The starting design is a helical minibinder of 89 residues, and it has no settled position on its target, an anti-sigma factor antagonist. Every structure and binding effect described here is predicted by computation, not measured.

Target sequence: MLHDTPAPCRYLRTYRIHGCTVLEFHGEIDLAAAIEITPQLDVSTAPPEPLVAIDLTPVTFLDCSGLNLLCRAHRRITARYGNLQLVCSHPPALRLLRAARLTDTFHPVSALDEALDRLHPQAGGAAARGTARRQQARDNSG

Starting binder sequence: MKIKDLSLEEAIELLKGNIFYSPSIPKSEAKKFLRESVKKKAKEKSKIEAIIAAANEYNRKFGGIISPDGSVDLAEIFEEAIRELEEEQ

The predicted pose of the binder on its target:
């Protein structure tokens, strides 16, 4: 029985931060990419009450296959009483979400730290520890 | 999961919800396009890889969003295309 994350693929980087799992999508998320991403997405959404951010910032193309992945994650997380936040600031991807009438499902935010803050409403003090660490990194620019 | 690890049935089930039929192109023309694309791609790819590549080509060329109930019946289209390829061999 394995407790490690699945091996990364070229379309996906998975990491943990502040008790959350981040699924960072890269490149062109078409049907072939979606098939390769699905096993890691399923592993990441299998625990009870999963806290997941899907980060589309490095995505250069997203189609209906990518939307179906997001919907799969949403269904799995909702069934397990978790929380899903979507990071997306690319106008073409946002237009696709609107055309599919998914904006009210995902309520995308423009930055990862917004998504992480939304994932930790119960851990106000604990969330502050994570936020402070990110603020130090930002303040220490250069 | 890699594309090469999919059975034909698994590939078709994945495709049923992932190709959105474009309202700007008649359903019969979408079927013809997909069947011809699978045949062409199968000359260089395995059957499963050809199906996925044809679906990607369709989405990129005609990819609008229509309601999910507007999708074409991909199971019949791809099974028919695969049978035709096998008979031509």
């Amino acid at each position: 029985m394995l407790h490690d994350t699945p091996a990364p693929c070229r379309y996906l980087r998975t990491y943990r931060i502040h008790g959350c799992t981040v699924l960072e999508f890269h490149g062109e998320i078409d049907l072939a990419a979606a098939i390769e991403i699905t096993p890691q997405l399923d592993v990441s959404t299998a625990p009870p009450e999963p806290l997941v951010a899907i980060d589309l910032t490095p995505v250069t193309f997203l189609d209906c296959s990518g939307l179906n992945l997001l919907c799969r994650a949403h269904r799995r997380i909702t069934a397990r009483y978790g929380n899903l936040q979507l990071v997306c600031s690319h106008p073409p991807a946002l237009r696709l979400l609107r055309a599919a009438r998914l904006t009210d499902t995902f309520h995308p935010v423009s930055a990862l730290d917004e998504a992480l803050d939304r994932l930790h409403p119960q851990a106000g003090g604990a969330a502050a520890r994570g936020t402070a660490r990110r603020q130090q990194a930002r303040d220490n620019s250069g | 999961m890699k594309i090469k690890d999919l059975s034909l049935e698994e590939a078709i089930e994945l495709l049923k919800g992932n190709i959105f039929y474009s309202p700007s192109i008649p359903k019969s023309e979408a079927k013809k396009f997909l069947r011809e694309s699978v045949k062409k791609k199968a000359k260089e790819k395995s059957k499963i890889e050809a199906i996925i590549a044809a679906a990607n080509e369709y989405n990129r060329k005609f990819g609008g969003i229509i309601s999910p109930d507007g999708s074409v019946d991909l199971a019949e289209i791809f099974e028919e295309a695969i049978r035709e390829l096998e008979e031509e061999q």

Each round makes one or more mutations in the parent, the best design up to that point, and compares the variant with it.

## Round 1: Phe20, Ile52 and Asn56

With p.Phe20Tyr, p.Ile52Pro and p.Asn56Glu, the modelled complex seems more loosely bound. Neither parent nor variant can be placed reliably, so contacts offer no explanation. Binder position 20 lies in a loop, and positions 52 and 56 in the third helix. Proline within a helix breaks backbone hydrogen bonding, which makes it a suspect, but its effect is not isolated. The parent stays.

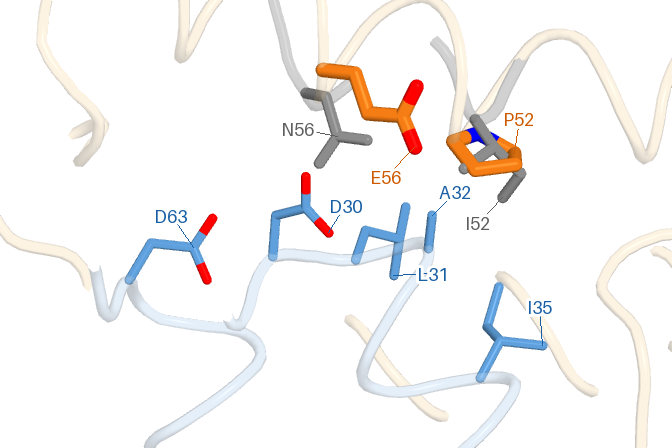
Mutations p.Asn56Glu and p.Ile52Pro, with old side chains in gray, new ones in orange, and target Asp30, Leu31, Ala32, Ile35 and Asp63 in blue. Throughout, dashed lines are the polar contacts of just the one model drawn; the description keeps to bonds found in a majority of the models.

## Round 2: Ile66 and Glu76

Predicted affinity following p.Ile66Pro and p.Glu76Lys turns out far higher. The binder now takes a definite position, with Pro66, in a loop, resting against target Cys64 and Leu67. Lys76, in the binder's fourth helix, makes no lasting contact. Proline may stiffen the loop while offering a compact nonpolar surface, although the charge reversal at position 76 could also contribute. Both mutations are carried forward.

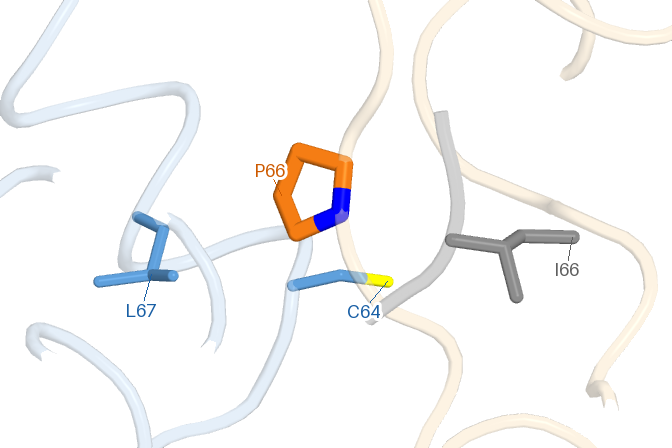
Mutation p.Ile66Pro beside target Cys64 and Leu67, with the old binder laid onto the new pose.

## Round 3: Asn56

The p.Asn56Ser variant is predicted to bind the target worse. In the parent, Asn56 lies against target Asp30 and Leu31 and hydrogen-bonds to the Leu31 backbone. Serine keeps only the Asp30 contact, probably because it is too short to reach further. New contacts from binder Phe20 to target Ser65 and binder Ile52 to target Ala32 do not make up the loss, and serine is dropped.

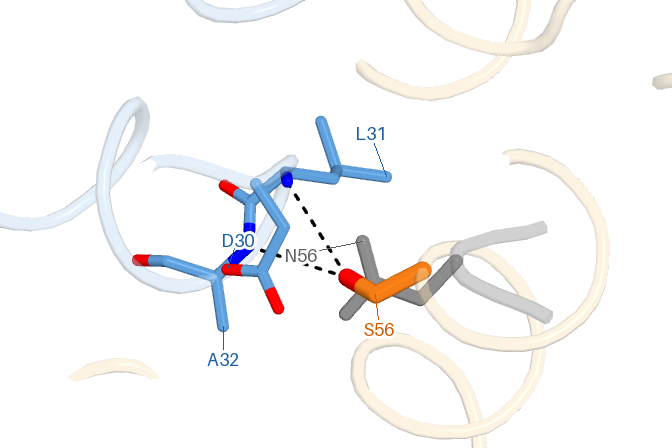
Mutation p.Asn56Ser beside target Asp30, Leu31 and Ala32.

## Round 4: Leu15 and Asn56

Together, p.Leu15Phe and p.Asn56Ser sharply reduce computed affinity for the target. The parent's Leu15, in the first helix, only grazes target Leu31, while its Asn56 bonds to that residue's backbone. The variant has no dependable placement and is discarded. Since serine alone costs less, phenylalanine appears to add to the damage.

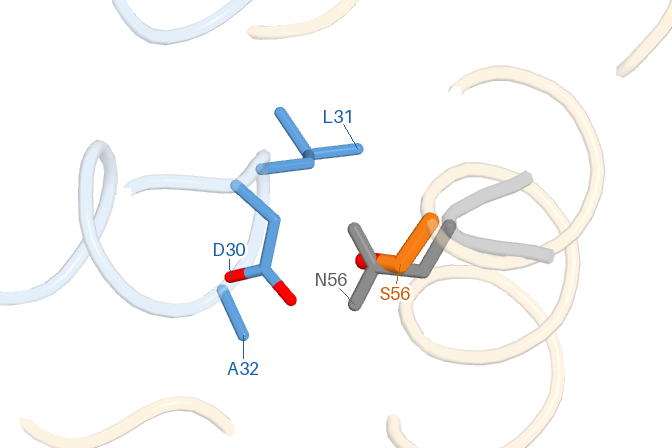
Mutation p.Asn56Ser with target Asp30, Leu31 and Ala32.

## Round 5: Leu74

With p.Leu74Pro, the predicted complex seems more loosely bound. Neither residue at this position in the binder's fourth helix keeps contact with the target, so the cause is presumably indirect. Proline may distort a helix that supports the binding face. Leucine is retained.

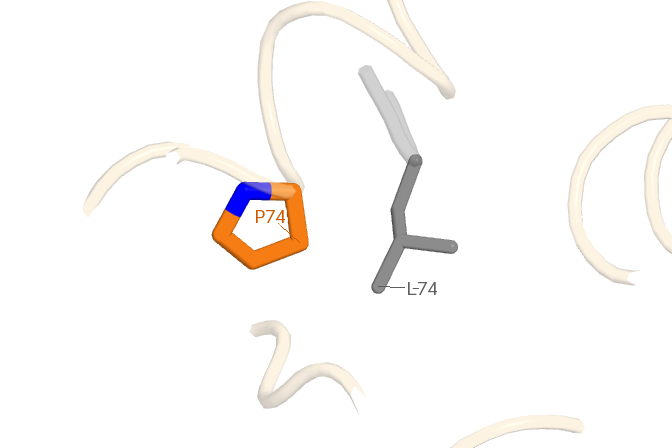
Mutation p.Leu74Pro, with no target residue near enough to draw.

## Round 6: Leu15

Computed affinity following p.Leu15Phe alone turns out lower. The ring presses on target Leu31, which leucine only brushed, and the binder shifts, bringing its Phe20 against target Asn68 and its Ile52 against target Ala32. The added bulk plausibly pushes the binder into a poorer fit despite these new contacts. The parent stands, and each mutation of round 4 is now seen to be unfavorable by itself.

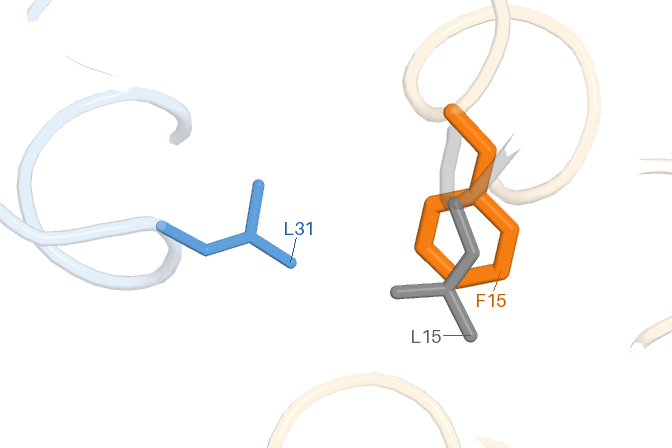
Mutation p.Leu15Phe beside target Leu31.

## Round 7: Ile3, Leu15 and Leu74

The variant carrying p.Ile3Val, p.Leu15Phe and p.Leu74Pro is expected to bind worse. Binder Ile3, in the opening loop, covers target Ala32 and Ile35, whereas the smaller valine reaches only Ala32. Binder Phe15 again meets target Leu31, Pro74 makes no steady contact, and binder Leu6 and Ile52 pick up target Ile35 and Ala32, respectively. The other two mutations are each unfavorable alone, so valine's share is unknown. None is kept.

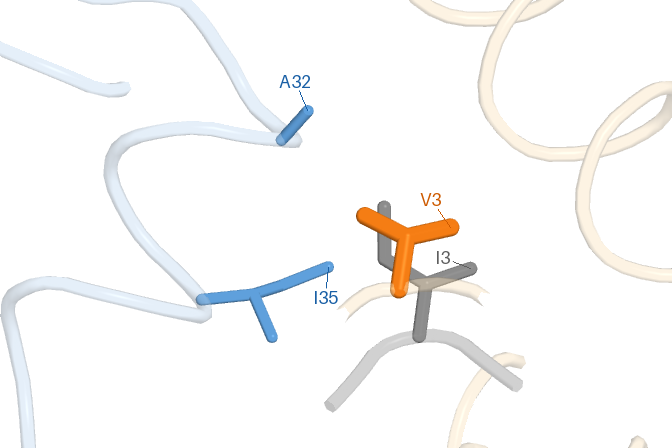
Mutation p.Ile3Val beside target Ala32 and Ile35.

## Round 8: Gly17, Asn56 and Glu79

The combination of p.Gly17Glu, p.Asn56Asp and p.Glu79Val greatly enhances predicted affinity. Binder Asp56 keeps the contacts of asparagine and adds a hydrogen bond to the backbone of target Ala32. Target Leu31 and Ala32 begin a helix, where exposed backbone NH groups typically welcome a carboxylate. This may outweigh repulsion from nearby target Asp30 and Asp63.

Binder Glu17 bonds through its backbone to target Asn68, which glycine scarcely touched, while Val79 forms no lasting contact. Binder Leu6, Phe20 and Ile52 also gain contacts with target Ile35, Ser65 and Ala32, respectively. This round cannot apportion the credit, and all three mutations enter the parent.

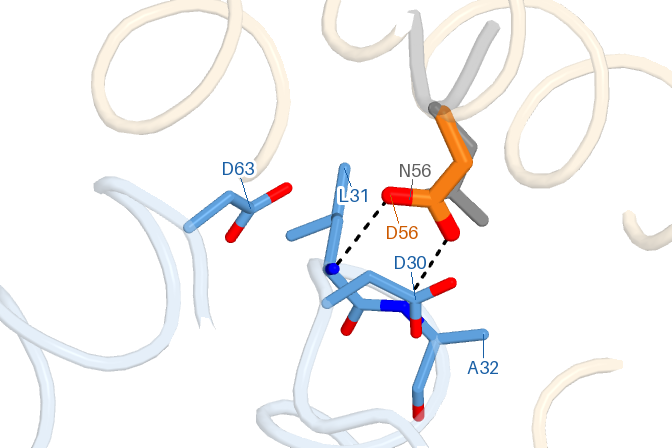
Mutation p.Asn56Asp among target Asp30, Leu31, Ala32 and Asp63.

## Round 9: Leu34

With p.Leu34Phe, the modelled complex seems more tightly bound. This position in the binder's second helix has no persistent contact with the target before or after, so the interface does not explain the gain. The larger ring might improve the binder's internal packing. Phe34 is carried forward.

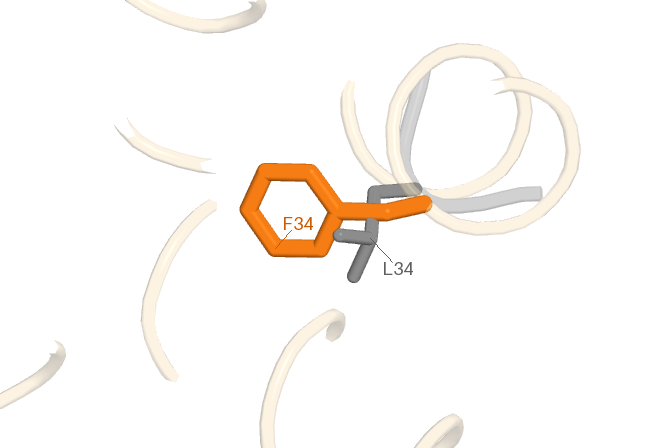
Mutation p.Leu34Phe, with no target residue near enough to draw.

## Round 10: Phe20, Val38 and Phe62

Predicted affinity following p.Phe20Leu, p.Val38Lys and p.Phe62Lys turns out far lower. The variant no longer settles on the target. In the parent, Phe20 lies against target Cys64 and Ser65, while Val38 and Phe62, in the second and third helices, have no steady partner there. Losing the ring could weaken the interface, and exchanging nonpolar residues for lysines could unsettle the fold. The parent is unchanged.

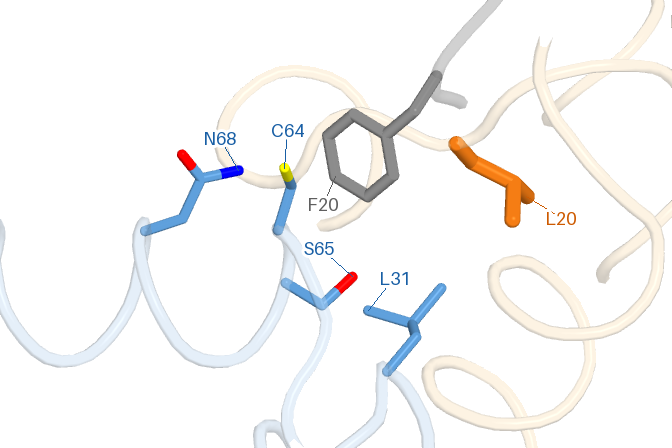
Mutation p.Phe20Leu near target Leu31, Cys64, Ser65 and Asn68, with the variant laid onto the parent's pose.

## Round 11: Phe20 and Pro66

The variant with p.Phe20Arg and p.Pro66Gln is predicted to bind much worse. Both of the parent's loop residues touch target Cys64, and neither replacement holds on to the target. Flexible polar side chains seem ill suited to this patch, though their separate effects are unknown. Binder Ile3 gains contact with target Glu36, and binder Asn18 with target Ser65, but the variant is set aside.

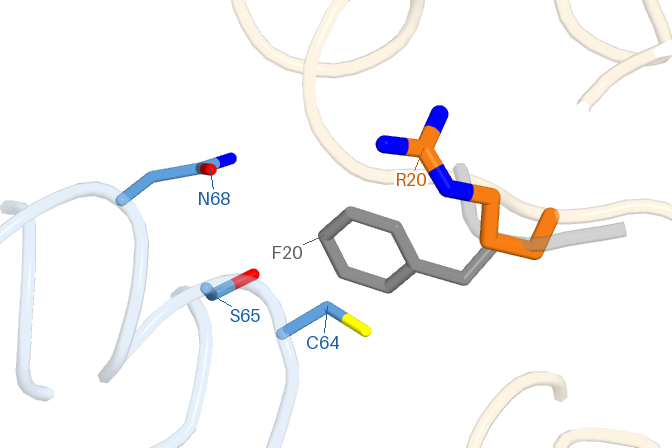
Mutation p.Phe20Arg near target Cys64, Ser65 and Asn68.

## Round 12: Asn18

The p.Asn18Tyr substitution is roughly neutral for computed affinity. Asn18, in the binder's first helix, touches target Leu31 and hydrogen-bonds to Ser65 and Asn68. Tyrosine bonds to that pair through its backbone, extends its packing to target Ala34, Asn68 and Leu69, and hydrogen-bonds to Thr38. Binder Glu17 trades its bond to target Asn68 for salt bridges with Arg72 and Arg75, while binder Ile3 and Leu6 lose target Ile35. Gains and losses apparently cancel, and the parent keeps asparagine.

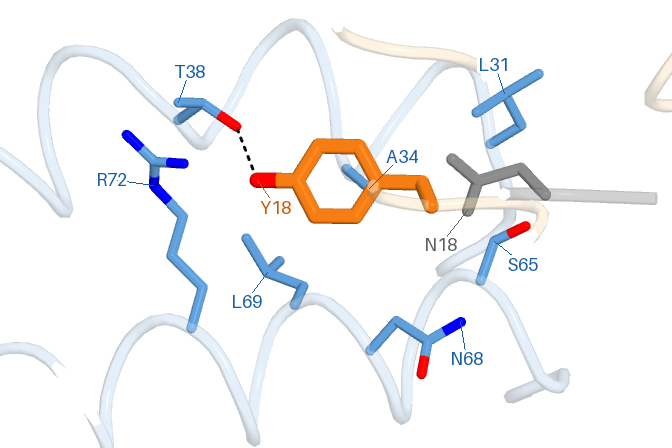
Mutation p.Asn18Tyr among target Leu31, Ala34, Thr38, Ser65, Asn68, Leu69 and Arg72.

## Round 13: Asp56 to asparagine

With p.Asp56Asn, the computed complex seems far more loosely bound. Asparagine removes the like-charge pairing and hydrogen-bonds to target Asp30, yet it loses the bond to the Ala32 backbone while keeping that to Leu31. This reversion isolates one mutation from round 8 and suggests that a carboxylate at the start of the target helix is worth its electrostatic price. Aspartate stays.

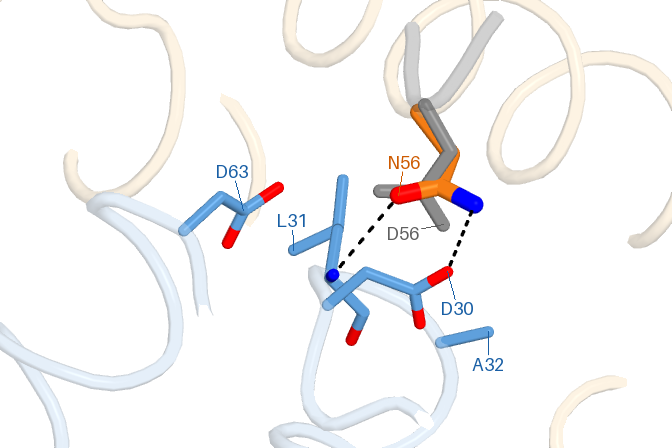
Mutation p.Asp56Asn among target Asp30, Leu31, Ala32 and Asp63.

## Round 14: Asp56 to glutamate

Modelled affinity following p.Asp56Glu turns out much lower. Glutamate preserves the charge and touches target Asp30, Leu31 and Ala32, but it bonds only to the Ala32 backbone. Its extra methylene probably carries the carboxylate out of register with Leu31. Charge alone appears insufficient, and the parent is retained.

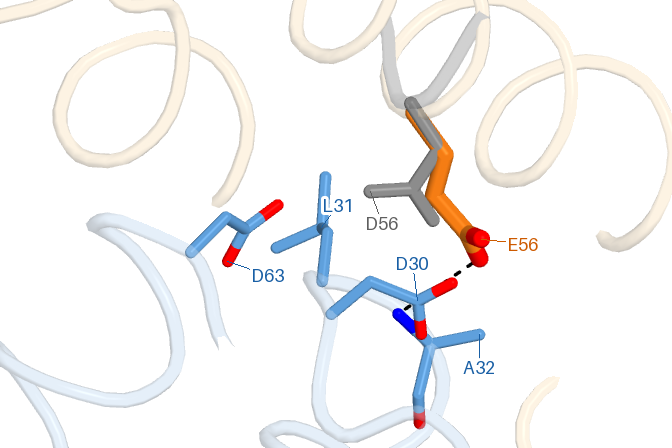
Mutation p.Asp56Glu among target Asp30, Leu31, Ala32 and Asp63.

## Round 15: Asp56 to methionine

The p.Asp56Met variant is expected to bind far worse. Methionine lies against target Asp30, Leu31 and Ala32 without either backbone hydrogen bond, and binder Ile52 loses its contact with Ala32. Nonpolar packing seems a poor substitute for those bonds, and the mutation is not kept.

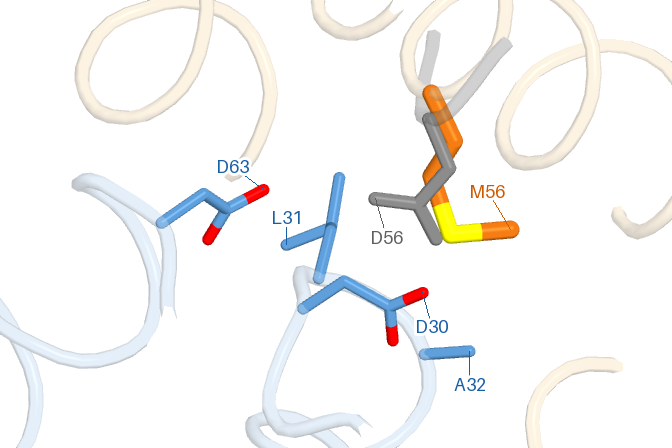
Mutation p.Asp56Met among target Asp30, Leu31, Ala32 and Asp63.

## Round 16: Glu17, Asn18 and Arg60

Together, p.Glu17Asn, p.Asn18Thr and p.Arg60Trp greatly reduce predicted affinity. No reliable binding position remains. The parent's Arg60, in the third helix, forms salt bridges with target Glu28 and Asp30 and leans on Phe61; tryptophan cannot supply that charge. The other mutations may disturb the hydrogen bonds to target Ser65 and Asn68, so no single change can be blamed. The parent stands.

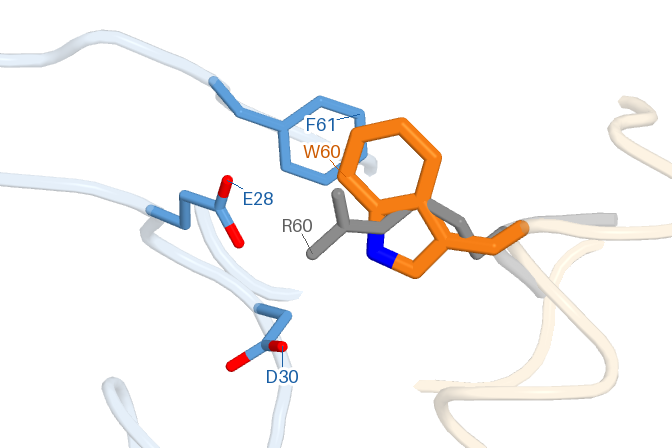
Mutation p.Arg60Trp near target Glu28, Asp30 and Phe61, with the variant laid onto the parent's pose.

## The resulting design

The best design is the one formed in round 9, carrying p.Gly17Glu, p.Leu34Phe, p.Asn56Asp, p.Ile66Pro, p.Glu76Lys and p.Glu79Val. It is predicted to bind far better than the start, through a confidently modelled interface.

Final binder sequence: MKIKDLSLEEAIELLKENIFYSPSIPKSEAKKFFRESVKKKAKEKSKIEAIIAAADEYNRKFGGIPSPDGSVDLAKIFVEAIRELEEEQ

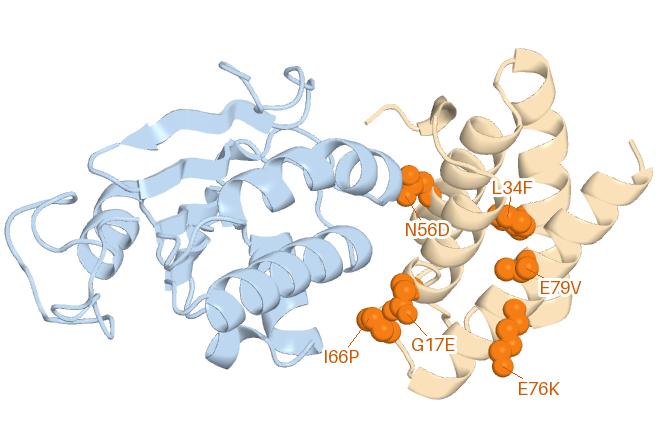
The whole final complex, with the target in pale blue, the binder in pale orange and side chains that differ from the start as orange spheres.

The predictions most clearly favor aspartate at binder position 56, where its length and charge appear to suit the backbone of target Leu31 and Ala32. In the favored design, a positive Arg60 pairs with target Glu28 and Asp30, binder Asn18 hydrogen-bonds to target Ser65 and Asn68, and the backbone of binder Glu17 also engages Asn68. Tyrosine serves about equally at position 18.

Nonpolar side chains surround these polar contacts. Binder Ile3, Leu6, Leu14 and Ile52 gather around target Ile35, while binder Met1 meets target Pro39 and binder Ile65 meets target Ala99. The rings of binder Phe20 and Pro66 cover target Cys64, although their value, like that of Arg60, is inferred only from combined mutations. Away from the interface, phenylalanine is preferred to leucine at binder position 34.

The predictions disfavor serine, asparagine, glutamate or methionine at binder position 56, a bulky ring at 15 and proline within the fourth helix. More tentatively, they argue against polar replacements at 20 and 66, and lysines at the nonpolar positions 38 and 62.